# Reading a Helical Minibinder Against a Nudix Hydrolase

## The starting design and how it sits

Our target is a Nudix hydrolase domain-containing protein, from a family that typically cleaves nucleoside diphosphates linked to other groups.

Target sequence: MTHNSVMNSRNSVCVIVHDKSTDTIAAVHYAARNWSPHPAWTVPGGKAEPGEALDEAAARELKEETGLLVDPADLELVHVIHVEQGWDQAGQFVLFVFATDKWTGELTNTEPDKHLAARWVPAGHLPEPAFPTAAQALTAYRAGGPAFSRYGWVPTAA

The binder is an 82-residue helical minibinder.

Starting binder sequence: SVEEDIEEIMALMLAAPSDVTREEIERGLRVLFEEDHRAREIFRRAIREARAAGLSDEEIGRILHEVFPDLLIQLLEREFNN

A model of the two together, with the target as the first chain:
């Protein structure tokens, strides 16, 4: 067989860890690229690896970025966003939004070469500027409405 | 050309007050033009529309200081999720 396995996953995950006693969520301030003077706030997350269950990917990304530990079984899928961001074939992906109010450990900036900060922020909105899909994910989580939305898709002409 | 567009955008952005440097603007624009195939036309259209509306160079620069971070943040988000 000469076929190479394609490892590029179009599935992304994020996780809203919600401390309901203070009404705050775990957030990170992403600044991984020296070409941008504009770091942005988001929730922990990233690409699911080939062969990785989505809930396990969410728990892994949370730990890698913040040190917070969650049992994947405590993650609830609360929303899904179909994203279009204009990259060639990689510009479309699906963002699976998980949430939990159960975790252990202390929120820590575990990736200081990529993030300026990791901290608890008010659950009503991310600090600005924020990743648009993370802001949309948080809004959907708080609203409790439809389970699916789109981001970045060009409206169809009438 | 790409170089002429970058120079025009930088000149307009530097005509307005800013918290980013010339070097940061140039570096960001080059990355955007390389990595986001829509970016060049987005800037060109913003300039065309602002000039058609009669805006001064400083007023156009202020608009571009909103376009620039929006595009960079989108590019960061795409990188974060891919």
């Amino acid at each position: 067989m000469t076929h190479n396995s394609v490892m590029n996953s179009r599935n992304s995950v994020c996780v809203i860890v919600h401390d309901k006693s203070t009404d705050t969520i775990a957030a990170v301030h992403y600044a991984a690229r020296n070409w941008s003077p504009h770091p942005a706030w988001t929730v922990p997350g990233g690409k699911a690896e080939p062969g990785e269950a989505l809930d396990e990917a969410a728990a892994r990304e949370l730990k890698e970025e913040t040190g917070l530990l969650v049992d994947p079984a405590d993650l609830e899928l609360v929303h899904v966003i179909h994203v279009e961001q204009g990259w060639d074939q990689a510009g479309q992906f699906v963002l699976f939004v998980f949430a939990t109010d159960k975790w252990t450990g202390e929120l820590t900036n575990t990736e200081p070469d990529k993030h300026l900060a990791a901290r608890w922020v008010p659950a009503g909105h991310l600090p600005e500027p924020a990743f648009p899909t993370a802001a949309q994910a948080l809004t959907a989580y708080r609203a409790g409405g439809p389970a699916f939305s789109r981001y970045g898709w060009v409206p169809t002409a009438a | 050309s790409v170089e002429e567009d970058i120079e025009e955008i930088m000149a307009l952005m530097l005509a307005a007050p800013s918290d980013v440097t010339r070097e940061e603007i140039e570096r960001g624009l080059r990355v955007l033009f390389e990595e986001d195939h829509r970016a060049r036309e987005i800037f060109r259209r913003a300039i065309r529309e602002a000039r058609a509306a009669g805006l001064s160079d400083e007023e156009i620069g202020r608009i571009l200081h909103e376009v620039f971070p929006d595009l960079l943040i989108q590019l960061l988000e795409r990188e974060f999720n891919n």

Helix 4 of the binder does most of the touching. L76 and F80 sit among the target's Y30 and F131, L75 lies against W35 and W87, and E79 pairs with the target's R33. At the far end, N81 meets the strand residues S12 and F93. Helix 2 runs alongside, with R27 and V31 at the target's W35. The loop after it brings H37 to the target's G86.

Keep one thing in mind: a model computes both the poses and the verdicts on binding, and nothing here is measured at the bench.

Each candidate carries two swaps and is judged against the baseline, the best design so far.

## Helix 2 and helix 4 around W35

The first candidate carries R27M and E77R. In the baseline, R27 on helix 2 hydrogen-bonds to the backbone of the target's N34 and lies on W35. E77 on helix 4 hydrogen-bonds to Q85 and T133 and rests on F131. Predicted affinity decreases sharply, and the baseline stays. The model finds no placement it trusts, so there are no new contacts to read. A likely reason is that methionine cannot replace arginine's charged, polar end, while E77R reverses a charge; the two effects aren't separated.

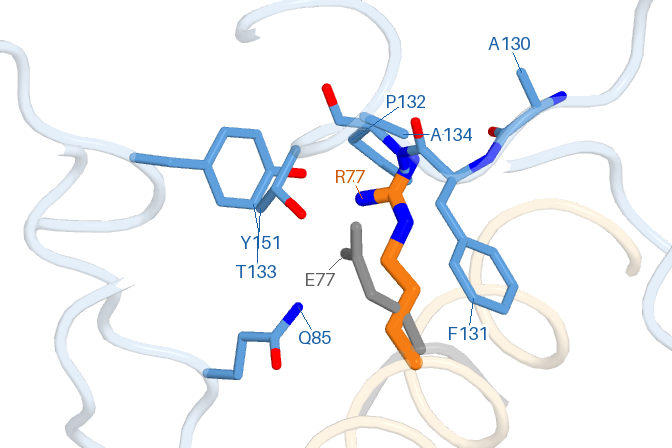
Close-up of E77R laid onto the earlier design's pose, near target residues Q85, F131, P132 and T133; the old side chain is gray, the new one orange and the target blue. Here and below, any dashes link polar atoms that lie close in one sampled model; some don't hold up in repeat predictions, and the text doesn't count them.

Next come E24V and L76V. E24, on helix 2, touches the target's P37. L76, on helix 4, reaches Y30, R33, W35, S36 and F131. This candidate is predicted to be very harmful, and the baseline is kept. Again the model offers no reliable pose. Valine is smaller than leucine, so it probably fills less of the space between those target side chains, though E24V may share the blame.

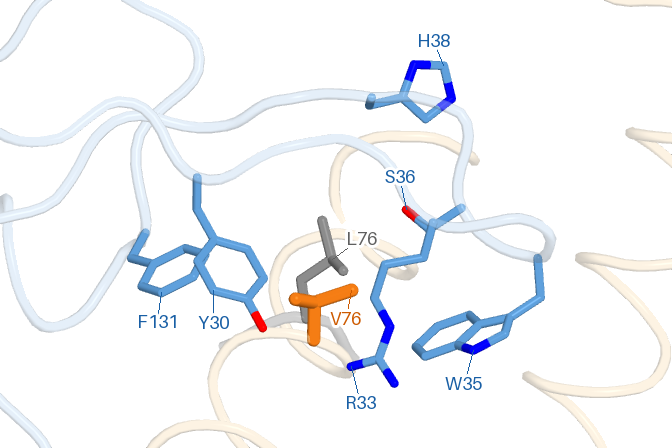
Close-up of L76V, with target residues Y30, R33, W35, S36 and F131.

Now V31A and E35A, both on helix 2. V31 lies against the target's W35, while E35 only grazes W87. Predicted binding is greatly reduced, so the baseline stands. With no dependable pose, the contacts can't tell us which swap matters more. Both remove side-chain bulk, and the loss of V31's greasy surface beside a tryptophan is a plausible contributor.

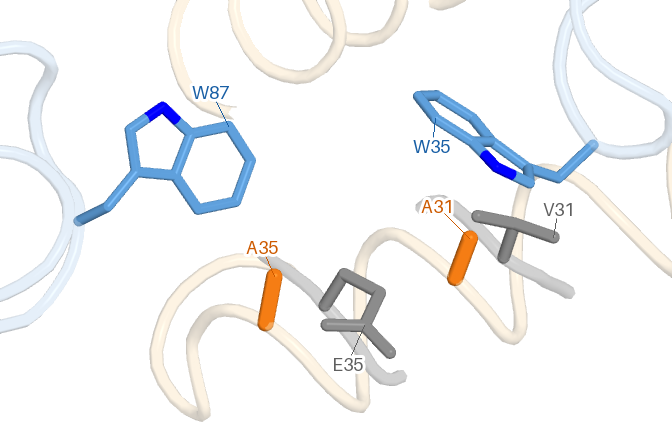
Close-up of V31A and E35A, with target residues W35 and W87.

## R78 and the W87 loop

The fourth candidate returns to V31, this time as V31I, and adds R78M. V31 touches the target's W35; R78, on helix 4, lies over Q85 and W87. The prediction is a large loss of affinity, and the baseline doesn't move. No trusted pose emerges. R78M removes a positive charge, which may hurt, but the larger side chain at V31 may hurt too.

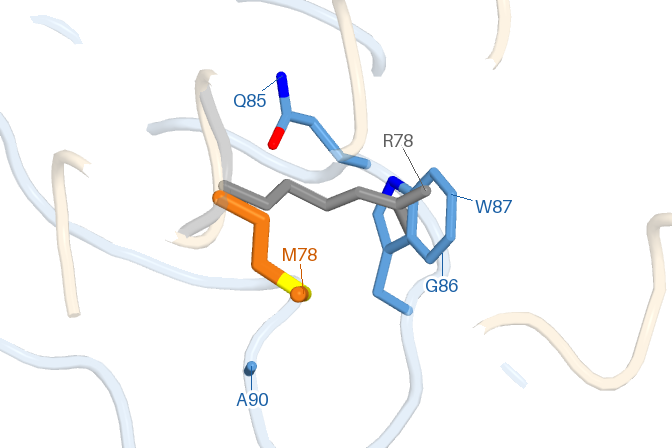
Close-up of R78M, with target residues Q85, G86, W87 and A90.

Then R27D with R78Y. R27 holds the backbone of the target's N34 and lies on W35, and R78 covers Q85 and W87. Predicted affinity decreases, though less drastically than for the candidates before it, and the baseline remains. Here there is a pose to inspect. Y78 still meets W87, but D27 has no steady contact with the target, and E79 loses its salt bridge with R33. The lost anchoring at R27 probably weighs most, since the tyrosine at least keeps an aromatic neighbor.

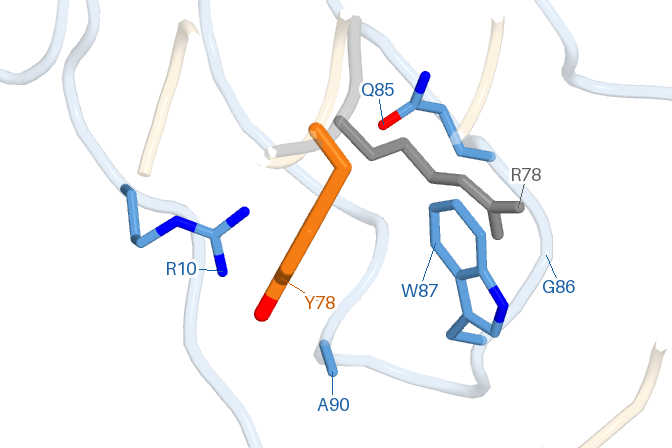
Close-up of R78Y, with target residues R10, Q85, G86, W87 and A90.

R27I and R78E test the same two positions. The starting contacts are unchanged: R27 on N34 and W35, R78 on Q85 and W87. This pair is predicted to be severely harmful, and the baseline is retained. The model gives no convincing pose. Isoleucine has no polar group to hold N34's backbone, and glutamate reverses the charge at R78; either could contribute.

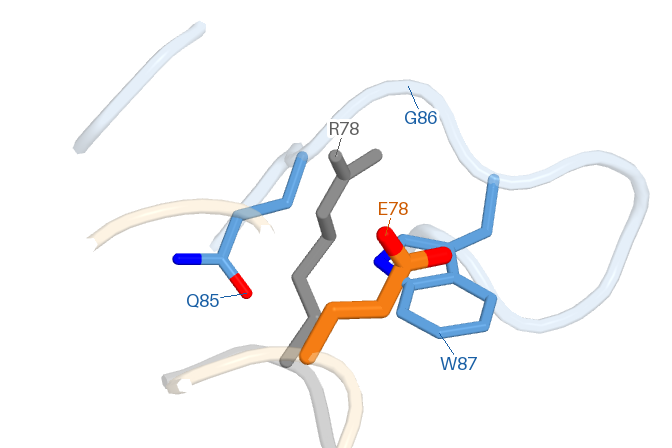
Close-up of R78E laid onto the earlier design's pose, with target residues Q85, G86 and W87.

## The far end of helix 4

Now L72S and N81Y, both on helix 4. L72 touches the target's W35 and S36. N81 makes a backbone hydrogen bond to S12 and also touches F93. Predicted binding is improved, and this candidate becomes the baseline. S72 keeps only W35. Y81 keeps the backbone bond to S12 and spreads across G45, G46, F93 and L95. The broad aromatic ring likely suits this partly greasy strand surface, but nothing here isolates it from L72S.

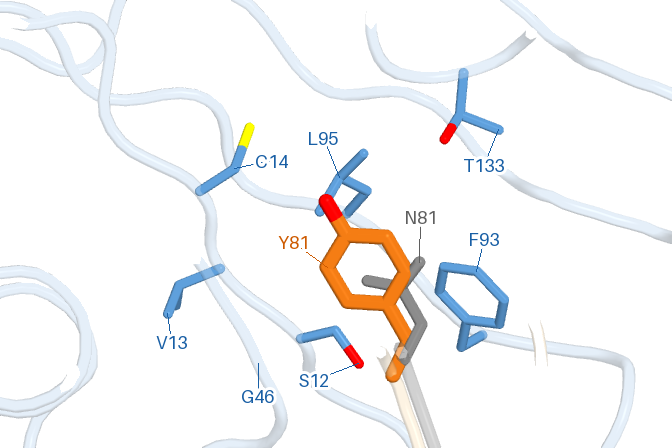
Close-up of N81Y, with target residues S12, G46, F93 and L95.

## D36, F80 and the next turn of helix 4

From the new baseline, try D36N and F80M. D36, in the loop after helix 2, has no steady target contact. F80, on helix 4, touches Y30, T42, P44, G45, E65 and F131. Predicted affinity decreases, so the baseline stays. N36 now reaches W87, but M80 keeps only Y30, T42, G45 and F131. Losing some of the phenylalanine's contacts is a reasonable explanation, if not a proven one.

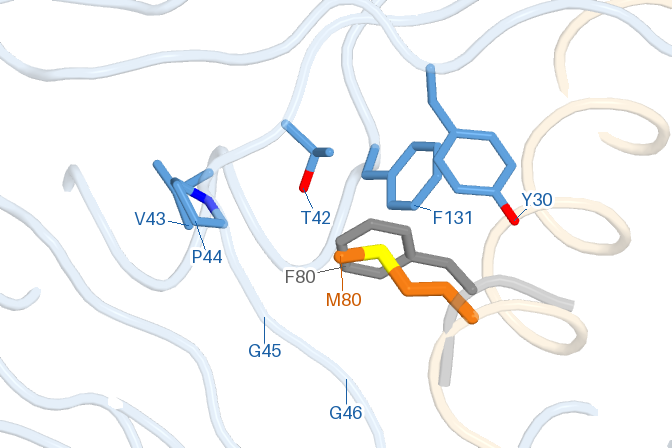
Close-up of F80M, with target residues Y30, T42, P44, G45 and F131.

D36N appears again, now with V67I. Neither D36 nor V67 on helix 4 has a steady target contact in the baseline. The candidate is predicted to be harmful, and the baseline holds. N36 again touches W87, and H37 gains hydrogen bonds to G86, while I67 still touches nothing on the target. S72 loses W35, but the contacts as a whole don't explain the drop.

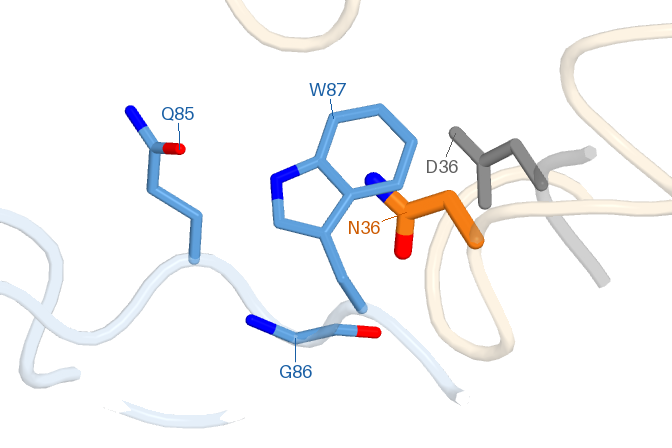
Close-up of D36N beside target residues Q85, G86 and W87.

A third pairing puts D36N with P69Q. D36 is still without steady contact, and P69, near the start of helix 4, touches the target's H38. Predicted binding is essentially unchanged, and the baseline is not replaced. N36 meets G86 and W87, and Q69 stays on H38. The swaps look harmless together, perhaps because proline's one contact survives in glutamine.

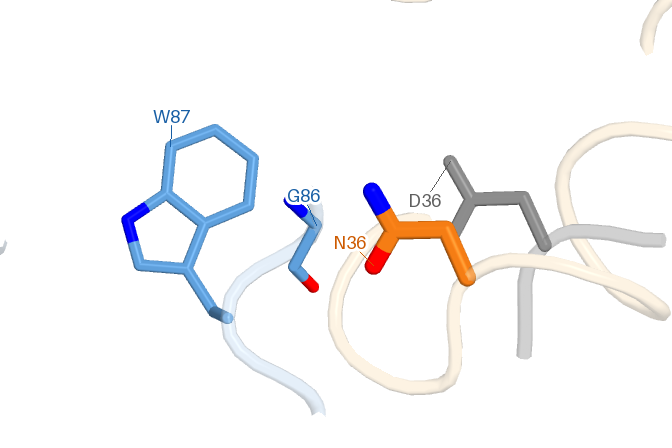
Close-up of D36N, with target residues G86 and W87.

## Around H38 and the Y30–F131 pocket

P69V comes with L76Y. P69 touches H38; L76 touches Y30, W35, S36 and F131. The pair is predicted to be about neutral, so the baseline carries on. V69 stays on H38. Y76 keeps Y30 and F131, adds R33, and hydrogen-bonds to the backbone of A31, but it gives up W35 and S36. The gains and losses may roughly cancel.

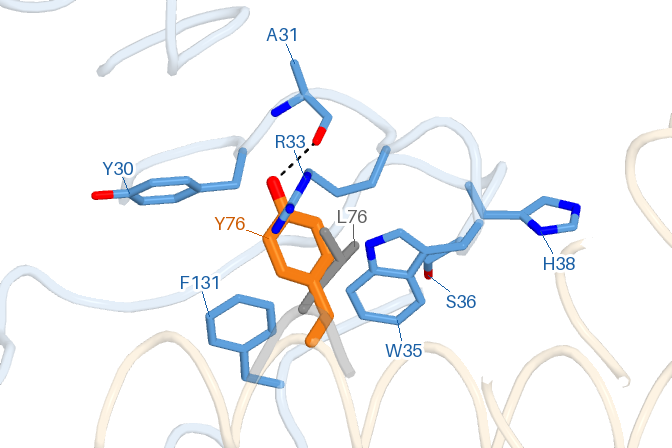
Close-up of L76Y, with target residues Y30, A31, R33, W35, S36 and F131.

P69Q now meets F80M. P69 touches H38, and F80 spans Y30, T42, P44, G45, E65 and F131. This time predicted affinity increases, and the candidate is the new baseline. Q69 touches H38 and P129. M80 keeps Y30, T42, G45 and F131, the same set as in its earlier outing. Elsewhere, S72 gains a backbone hydrogen bond to S36 and I73 reaches H38. M80's own contacts shrink, so they don't explain the gain, and the pair must share the credit.

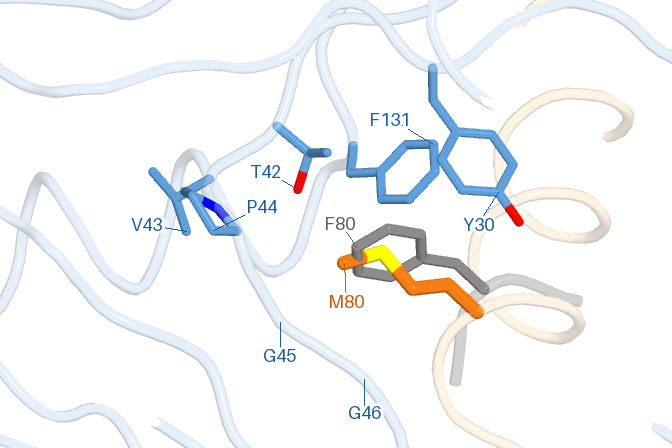
Close-up of F80M, with target residues Y30, T42, P44, G45 and F131.

## Loop contacts and W87 again

V20F and Q74V come next. V20, in the loop before helix 2, touches P37; Q74, on helix 4, just brushes Q85, P132 and Y151. Predicted binding is reduced, and the baseline is kept. F20 touches P37 and H38, and V74 meets Q85 and W87, so both positions gain contact. Yet S72 loses S36 and E24 loses P37. The larger phenylalanine may disturb its surroundings, but that is only a guess.

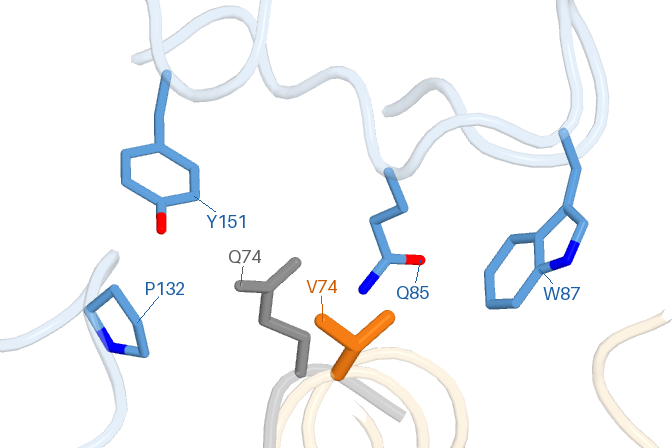
Close-up of Q74V, with target residues Q85, W87, P132 and Y151.

D36N returns with E66R. D36 only skims G86, and E66 on helix 4 has no steady target contact. The result is an improvement in predicted affinity, and a new baseline. N36's side chain hydrogen-bonds to the backbone of Q85 and touches G86 and W87. R66 still contacts nothing on the target. R38 gains a salt bridge with E84, and L32 reaches W87. Asparagine's neutral, polar side chain plausibly suits this loop, though E66R isn't ruled out as a contributor.

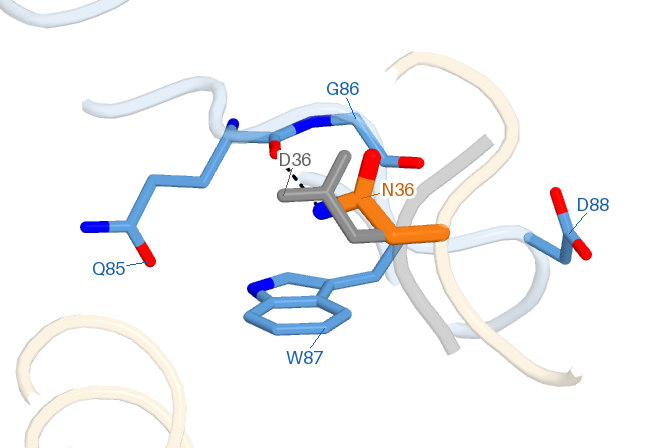
Close-up of D36N, with target residues Q85, G86, W87 and D88.

## The strand surface and the greasy patch beside it

Two acids now go onto helix 4: E79D and Y81D. E79 hydrogen-bonds to Y30, pairs with R33 and touches W35. Y81 bonds through its backbone to S12 and covers G45, G46, F93, L95 and F131. Predicted affinity falls steeply, and the baseline survives. D79 merely grazes W35, and D81 has only a faint contact with K47. Aspartate is shorter than glutamate and lacks tyrosine's ring, so both positions probably lose useful reach.

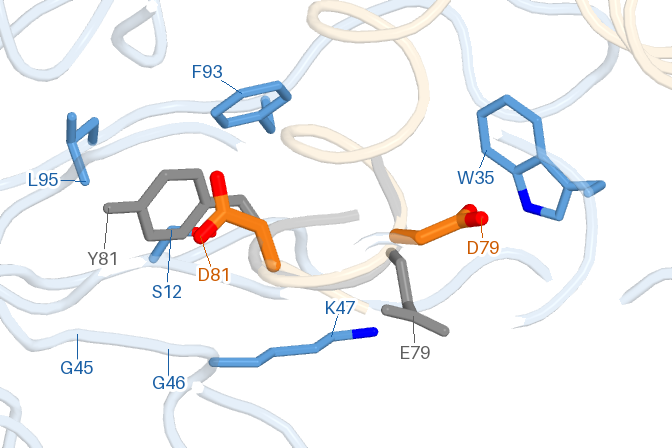
Close-up of Y81D and E79D, with target residues S12, W35, G46, K47, F93 and L95.

Last, G28R and I73D. G28, on helix 2, hardly meets W35, while I73 on helix 4 sits on A40, P129 and F131. This is predicted to be strongly harmful, and the baseline stays put. R28 lies on W35, and D73 hydrogen-bonds to H38 but leaves the three greasy neighbors. Placing a charge in that patch is the likelier problem, though G28R came along with it.

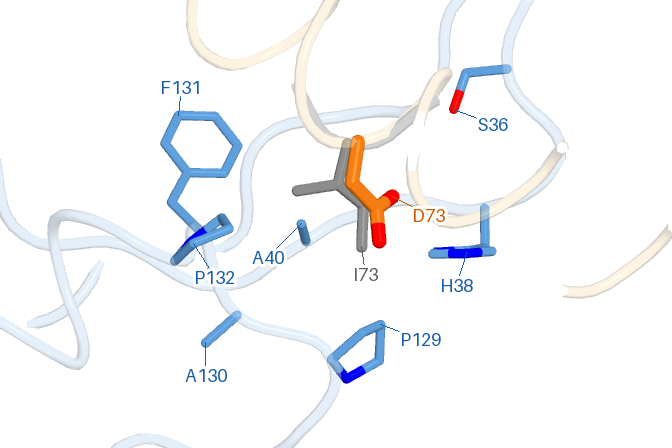
Close-up of I73D, with target residues H38, A40, P129 and F131.

## What this target wants from a binder

The best design overall is the one that brought in D36N and E66R, on top of L72S, N81Y, P69Q and F80M. Its predicted binding is far better than the starting design's.

Final binder sequence: SVEEDIEEIMALMLAAPSDVTREEIERGLRVLFEENHRAREIFRRAIREARAAGLSDEEIGRILHRVFQDLSIQLLEREMYN

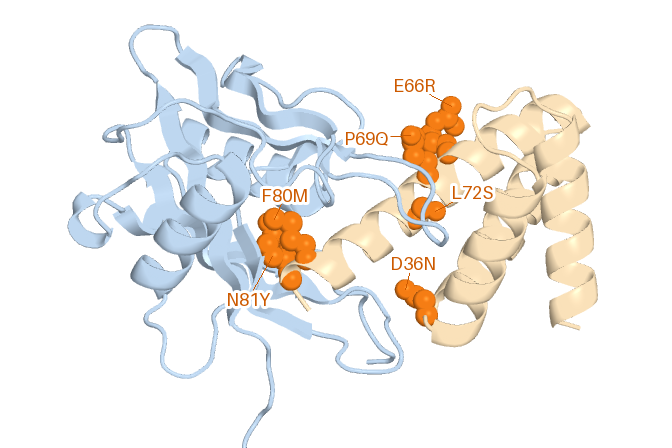
The whole final complex, with the target pale blue, the binder pale orange and the side chains that differ from the start as orange spheres.

The predictions favor a helix 4 that is greasy in the middle and polar at chosen points. Position 76 wants a sizable side chain among Y30, W35 and F131: leucine serves, tyrosine looks tolerable, and valine appears in a poor candidate. Position 73 favors a greasy residue against A40, P129 and F131, and a charge there is best avoided. At 81, an aromatic ring suits G46, F93 and L95. Position 80 accepts phenylalanine or methionine, depending on its partners.

Keep glutamate at 79 for Y30 and R33, and at 77 for Q85 and T133. Keep arginine at 27 for N34's backbone, and at 78 beside W87; every replacement tried at these two comes in a losing pair. Valine at 31 is the safe choice beside W35.

Position 69 is forgiving near H38. At 36, asparagine can bond to Q85's backbone and touch W87, but its benefit depends on the company it keeps. Because the swaps travel in pairs, these are leanings to test one at a time, not settled rules.